The target is a DUF4402 domain-containing protein from Novosphingobium sp. The site is a patch of strands and their adjoining loops, rich in serine, threonine and alanine, with a few charged side chains.

Target sequence: MSEANRHFDQLEQVKMSKINKISALALSGAALAVAQPAYAQSSVDASVAVVNPLTIGSVLSLSFGDIVPGATAGSVTVDTNDTRTASGVTLASNGTTVRSGVVNLSGAGAATFSVAIGGVGGNPVKLTKSDDDAKSMTVDTFKVRVSTDNTETEQTSSIAGALASGAAALYIGGRLNVGASADLPVGEYSTNHTGGNPIQVTVSYN

The binder is an antibody Fv, starting from: VH: QVQLVQSGAEVKKPGSSVKVSCKASGGTLSRNVVSWVRQAPGQGLEWMGGIFVIFDKTNYAQKFQGRVTITADESSAYMELSSLRSEDTAVYYCATYSYPVPNYVSDYWGQGTLVTVSS VL: DIQMTQSPSTLSASVGDRVTITCRASQNVKKFLAWYQQKPGKAPNLLIYKASTLHTGVPSRFSGSGSGTEFTLTISSLQPDDLATYYCQQIAYTPTFGQGTKVEVK

Predicted complex (target, then binder):
Amino acid sequence: MSEANRHFDQLEQVKMSKINKISALALSGAALAVAQPAYAQSSVDASVAVVNPLTIGSVLSLSFGDIVPGATAGSVTVDTNDTRTASGVTLASNGTTVRSGVVNLSGAGAATFSVAIGGVGGNPVKLTKSDDDAKSMTVDTFKVRVSTDNTETEQTSSIAGALASGAAALYIGGRLNVGASADLPVGEYSTNHTGGNPIQVTVSYN
Amino acid sequence: QVQLVQSGAEVKKPGSSVKVSCKASGGTLSRNVVSWVRQAPGQGLEWMGGIFVIFDKTNYAQKFQGRVTITADESSAYMELSSLRSEDTAVYYCATYSYPVPNYVSDYWGQGTLVTVSS
Amino acid sequence: DIQMTQSPSTLSASVGDRVTITCRASQNVKKFLAWYQQKPGKAPNLLIYKASTLHTGVPSRFSGSGSGTEFTLTISSLQPDDLATYYCQQIAYTPTFGQGTKVEVK
């Protein structure tokens, strides 16, 4: 076992070389023998650092803005710099802000962490219509930019990141899969409506 | 391209305060950290503090904690330094960055504001 | 706060010379390091970030290397336009700059 015991105490032993030697003081010609230890002892230090927990602070939602679906399925992508592009979908401007999602992280100094983005429970991220949860769209193809490195990365597995001065922001983009117009009545679609499934952001220290 | 234009030079007495403004054009500050960096005559660069604008979250260098206040909105940032001393005579810069530069690194700088503290 | 120590403080070199400036951090800052160039009367210009990434528009004669506590800025062939003071900056913790290295022409 450990230091306290069986272990514990002084002489290091250390040298002995040093431990193997008889004390110089003991040799003034007396017949008293210096006992050799019947066992060896050493000590091992232990330490721990208590650090700030990795926490998620302020969160801003990912918004795809206003869209008009086409006659066939298409998509809308918002990148981590709030740029929106589309395939087979008409982009409109009717007051809704286009924005990447933003997550504020706090933690220890310059510690490293991993980020995983997906839907809750491993299910697809799903936006439903406010008054009809049978009408929906999904989000996939997530992109993440960690403010301390600031390179946009498409997520294929977890994303590596680091804090700077105990903080970082995560910018989250994605691709909205937009069905044909005949299947998507006019209205507001959100992960926060009945039947929706939100984006889950998971962070952990490495 | 973002451009940062700062307020003009100031002469201040010891014990007073100064507030320097920094206005962004050609872009927004909202998604950025804005940093304040000063440089005394003949000296090196000294980071004073910064604000993550969208979160209204400040971080100050320990040397200035308690004397500096940084505020911002999407188009402007402000730095106020109180209890001025002669050692605070310096050029004060606001600075920020654009993708893909990391958030405490600065690739856009204001022109600098000379603050002179003298009796 | 993390102390950043640059060497040399002043460097004299001829046009065409290879110039090396070092920056040492008082503790491990990983690759959270940037290099700046400053000419008299001007704001600093970013050269390098993430220890070795060349900022857009910076000439390829500039390069950076290192991680942890020791970093190097290299100018492969000094040009007249490179006469300036150079600063390193760490951002792993509360940002701090090195004291600067002034590059002069012989």

Numbering runs sequentially along each chain, not by an antibody scheme. Binder residues are marked heavy or light, and all others belong to the target. The structures and binding effects are all computed rather than measured, so they may be mistaken.

In the starting model, heavy CDR-H2 lies across the strands carrying target L60, V102 and A169, while heavy R31 pairs with target D82. CDR-H3 follows the target from R145 to E152, and the light chain meets the loops around target A110, D149 and S165.

## Variant 1: heavy 103

If N to F at heavy position 103 is applied, binding is predicted to go up. The asparagine, in CDR-H3, engages only target S147. Phenylalanine gives up the side-chain hydrogen bond there but keeps the one between backbones, and its ring extends onto target T148, A167 and A168. Covering this methyl-rich surface is probably worth more than the lost polar contact. This variant becomes the current lead.

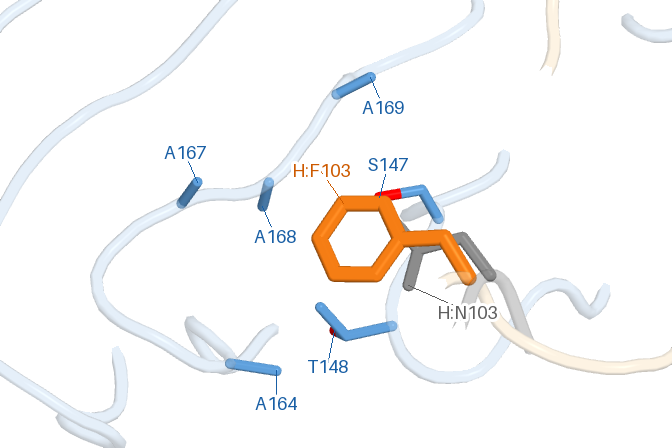
N to F at heavy 103, with the old side chain gray, the new one orange, and target residues including S147, T148, A167 and A168 blue. Dashes in these pictures mark polar contacts in a single prediction; the text counts only contacts that most of the models share.

## Variant 2: heavy 57

With the current lead as the baseline, K to S at heavy position 57 leaves predicted affinity about level. This CDR-H2 lysine hydrogen-bonds to target S106 in the starting model, but in the lead it only grazes N104 and S106. Serine just brushes N104, so there seems to be little to gain or lose. The lysine stays.

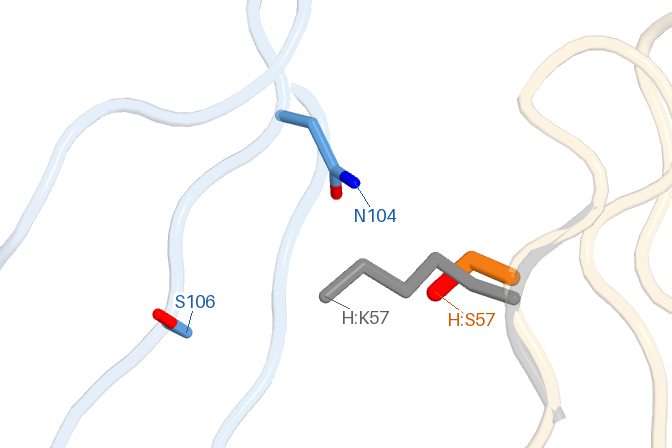
K to S at heavy 57, beside target N104 and S106.

## Variant 3: heavy 31 and light 94

Given R to K at heavy position 31 and T to G at light position 94, the variant is expected to surpass the current lead in binding. Lysine preserves the salt bridge to target D82 and the contacts with S100 and Y171. It adds a hydrogen bond to the S100 backbone, rests against V102, and avoids the arginine's close approach to the like-charged target R145.

Light 94 hardly meets target S165 either way, but nearby light I91 and Y93 gain backbone hydrogen bonds to that serine, perhaps because glycine lets CDR-L3 settle. Either mutation could be responsible, and both are carried forward.

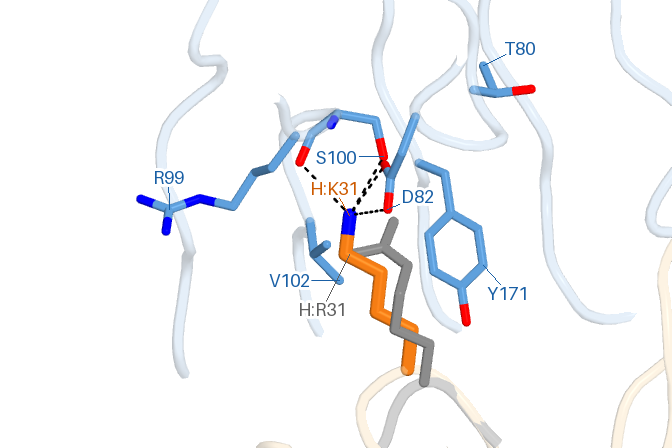
R to K at heavy 31, with target D82, S100, V102 and Y171.

## Variant 4: heavy 55 and 100

The sequence containing F to G at heavy position 55 and P to T at heavy position 100 is predicted to bind far more loosely. The phenylalanine spreads over target S58, V59, L60, V102 and N104, and glycine leaves that strand surface largely bare. Heavy 100 is marginal to the interface as either residue, though proline may help shape CDR-H3. I suspect the missing ring, but the pair cannot be separated. Neither mutation is kept.

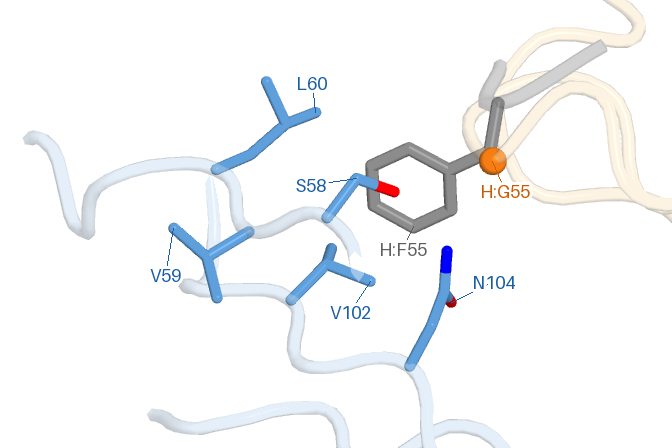
F to G at heavy 55, over target S58, V59, L60, V102 and N104.

## Variant 5: heavy 102

In the model, the variant with P to N at heavy position 102 seems to bind much less strongly than the current lead. Proline sits against target T148 and D149, whereas asparagine moves over to N150. Heavy F103 also comes off T148, and heavy Y99 off R145, suggesting that the rigid proline positions its CDR-H3 neighbours. Proline is retained.

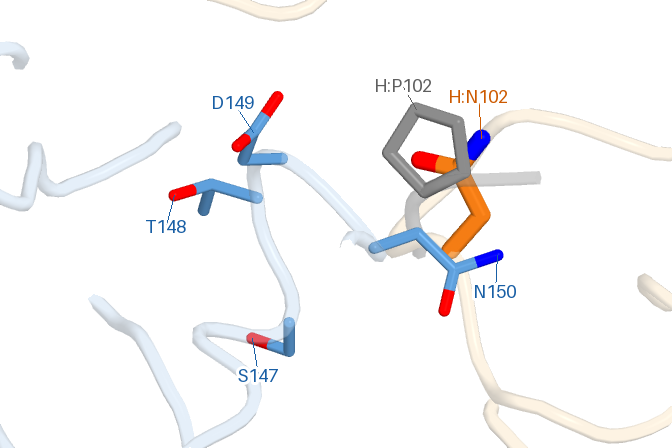
P to N at heavy 102, along target S147 to N150.

## Variant 6: heavy 31 and light 93

If the binder undergoes K to E at heavy position 31 and Y to F at light position 93, the complex is expected to form less readily. Glutamate puts a negative charge beside target D82, forfeiting the salt bridge and the hydrogen bonds to S100, although the backbone bond to Y171 survives. Light F93 still lies on target G109 but no longer on A110. Charge reversal is the likelier cause, though it is not tested alone. Both mutations are dropped.

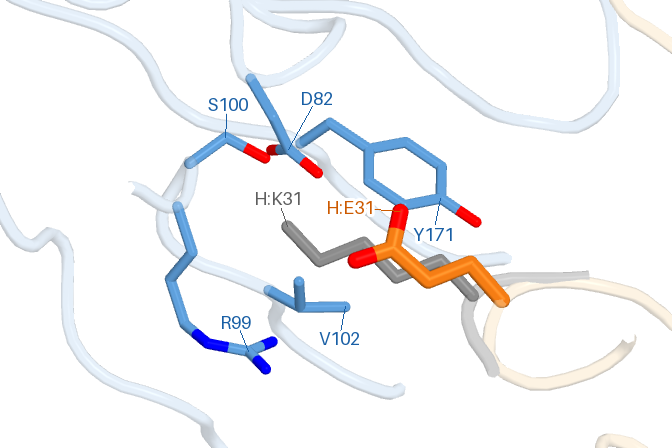
K to E at heavy 31, near target D82, S100 and Y171.

## Variant 7: heavy 31 and 103

Apply K to I at heavy position 31 with F to G at heavy position 103, and predicted binding falls sharply. The complex cannot be placed reliably, so the new contacts are unknown. On chemistry alone, isoleucine cannot form a salt bridge with target D82, and glycine has no side chain to cover T148. The current lead stands.

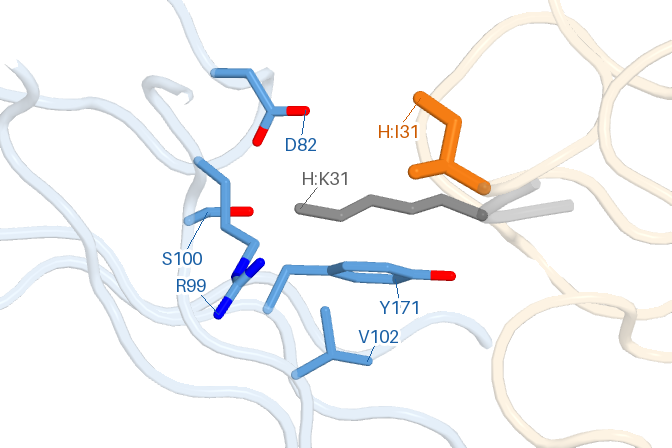
K to I at heavy 31, with the variant laid onto the earlier design's pose near target D82, S100 and Y171.

## Variant 8: heavy 102

Relative to the current lead, P to L at heavy position 102 lowers computed affinity. Leucine touches target T148 and D149 just as proline does, which may be why it costs less than asparagine. Yet heavy V101 loses its backbone hydrogen bond to target N150, and again heavy F103 leaves T148 and heavy Y99 leaves R145. Hydrophobic bulk apparently cannot replace proline's constraint on the backbone, and the mutation is set aside.

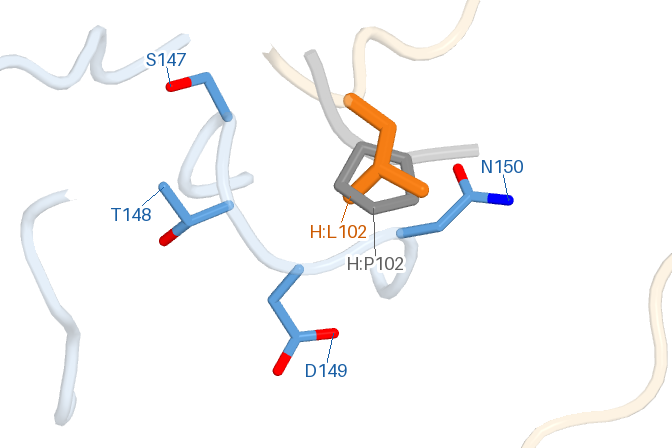
P to L at heavy 102, along target S147 to N150.

## Variant 9: light 92

With A to T at light position 92, the variant is expected to fall short of the current lead in binding. The backbone hydrogen bond to target S165 persists, but light K30 and F32 lose their packing against target A110, and light F32 also parts from A164. The branched side chain may be nudging CDR-L1 away. Alanine stays.

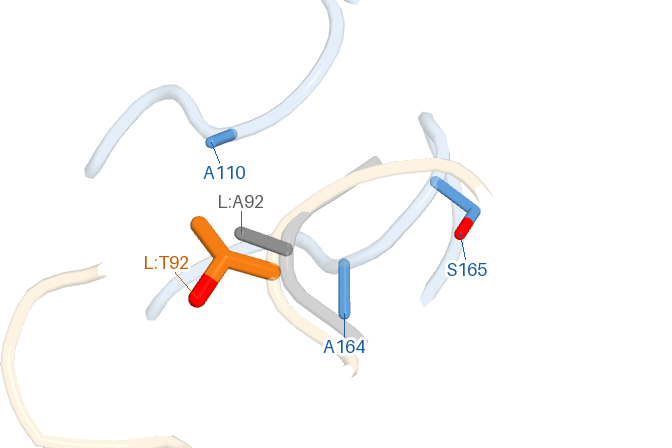
A to T at light 92, with target A110, A164 and S165.

## Variant 10: heavy 103

The sequence carrying F to I at heavy position 103 is modelled as binding about as tightly as the current lead. Isoleucine keeps the backbone bond to target S147 and the packing on S147 and T148, without reaching A167 or A168. So phenylalanine's advantage over asparagine may come from nonpolar cover of T148 more than from aromaticity. The lead keeps phenylalanine.

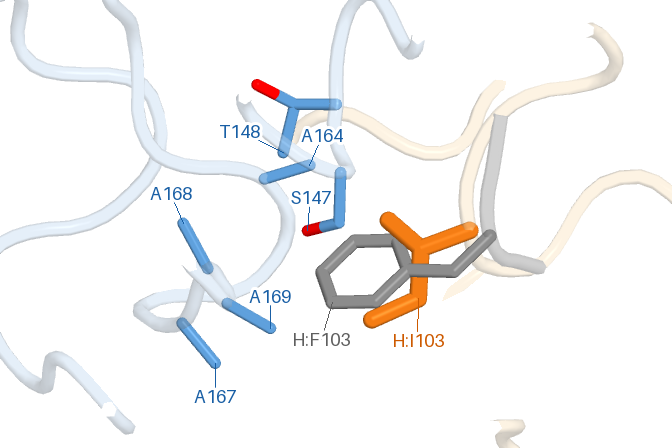
F to I at heavy 103, with target S147, T148, A167 and A168.

## Variant 11: heavy 99 and light 93

The variant with Y to F at heavy position 99 and Y to W at light position 93 appears, by prediction, to bind less strongly than the current lead. Heavy F99 remains against target N81 and R145 and adds N150. Light W93 reproduces the tyrosine's contacts with target G109, A110 and S165. The contacts do not explain the decline, and neither mutation is adopted.

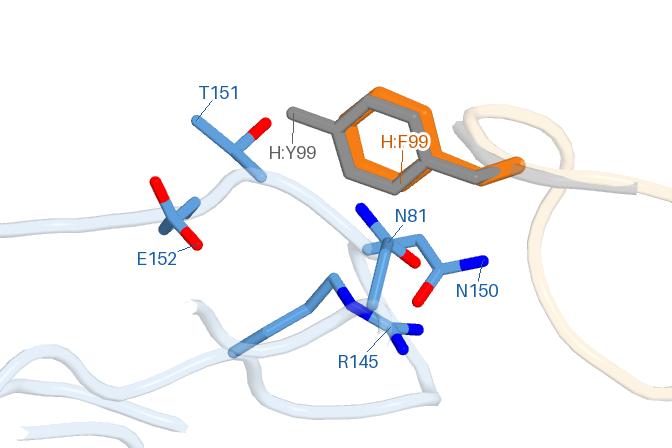
Y to F at heavy 99, near target N81, R145 and N150.

## Variant 12: light 92

If the binder takes A to V at light position 92, its complex is predicted to form less readily. Valine holds the backbone bond to target S165 and itself touches A110, but light K30 and F32 lose the same packing as with threonine. Since a polar and a nonpolar branched residue behave alike, size or shape is the probable trouble. Alanine again stays.

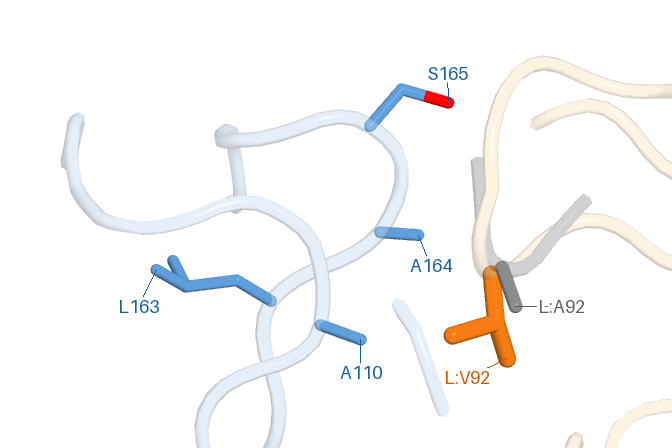
A to V at light 92, with target A110, L163, A164 and S165.

## Variant 13: light 91

When I to V at light position 91 is introduced, predicted binding stays roughly flat. Isoleucine leans on target A164 and hydrogen-bonds to S165 through its backbone, while valine only skims them. Light G94 now bonds to S165 and heavy Y104 meets A164, which may compensate. Light K30 and F32 lose their packing on A110 here too, so that loss alone is unlikely to explain the results at light 92. The lead is unchanged.

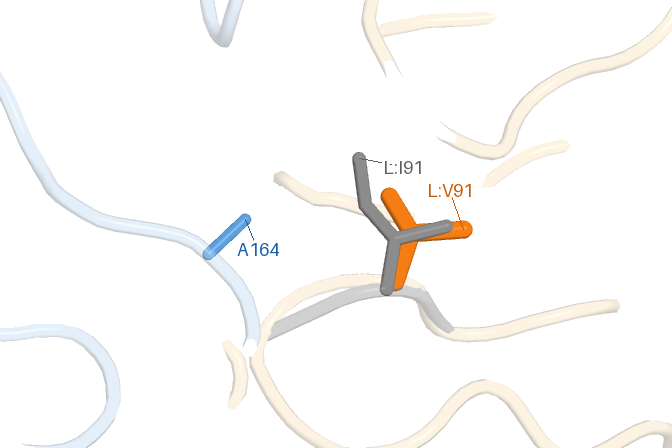
I to V at light 91, beside target A164.

## Variant 14: heavy 99 and 104

Against the current lead, Y to Q at heavy position 99 with Y to W at heavy position 104 raises predicted affinity. Glutamine stays against target R145 and replaces packing on N81 with a hydrogen bond, a natural pairing of amides. At heavy 104, tyrosine rests only on target S165, whereas tryptophan also covers A164 and hydrogen-bonds to its backbone. Both mutations plausibly help, but their shares are unknown, and they are kept together.

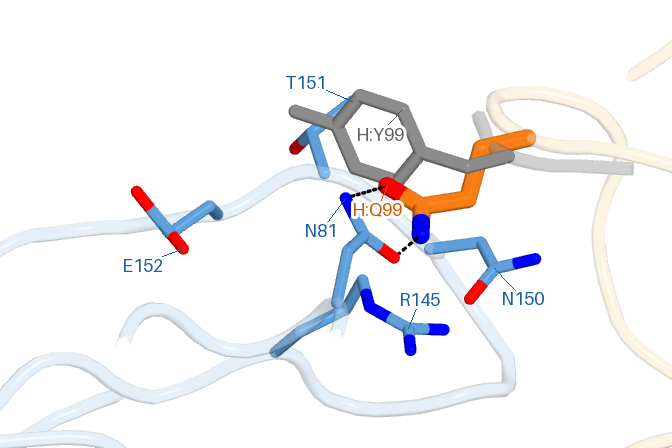
Y to Q at heavy 99, near target N81, R145 and N150.

## The resulting design

Variant 14 is the best overall and is predicted to bind far better than the start. It carries R to K at heavy 31, Y to Q at heavy 99, N to F at heavy 103, Y to W at heavy 104 and T to G at light 94, and its interface is modelled with confidence.

Final sequence: VH: QVQLVQSGAEVKKPGSSVKVSCKASGGTLSKNVVSWVRQAPGQGLEWMGGIFVIFDKTNYAQKFQGRVTITADESSAYMELSSLRSEDTAVYYCATYSQPVPFWVSDYWGQGTLVTVSS VL: DIQMTQSPSTLSASVGDRVTITCRASQNVKKFLAWYQQKPGKAPNLLIYKASTLHTGVPSRFSGSGSGTEFTLTISSLQPDDLATYYCQQIAYGPTFGQGTKVEVK

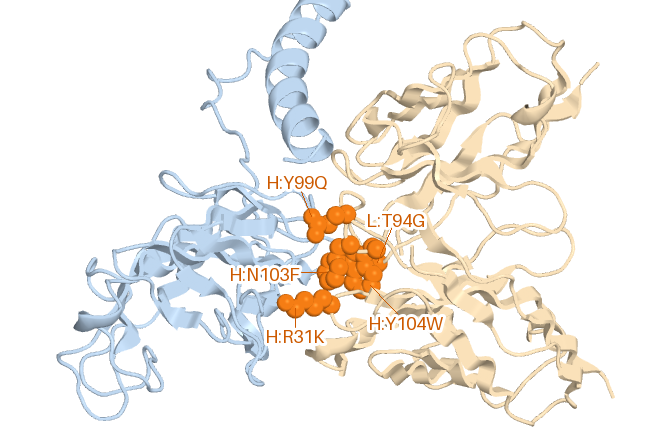
The whole final complex, with the target pale blue, the binder pale orange and side chains that differ from the start as orange spheres.

## What this target wants

On the strands, the predictions favor lysine at heavy 31, facing target D82, and a broad hydrophobic side chain at heavy 55, over L60 and V102. At the loops they favor glutamine at heavy 99 by target N81, with tryptophan at heavy 104 and glycine at light 94 near S165. All these preferences are inferred from paired mutations.

Single mutations give firmer support for proline at heavy 102, a sizeable nonpolar residue at heavy 103 against target T148, and a small alanine at light 92, whose backbone holds target S165. Heavy 57 tolerates serine, and light 91 valine.

The predictions argue against an acid beside target D82, glycine at heavy 55 or 103, replacing heavy P102, and branched side chains at light 92.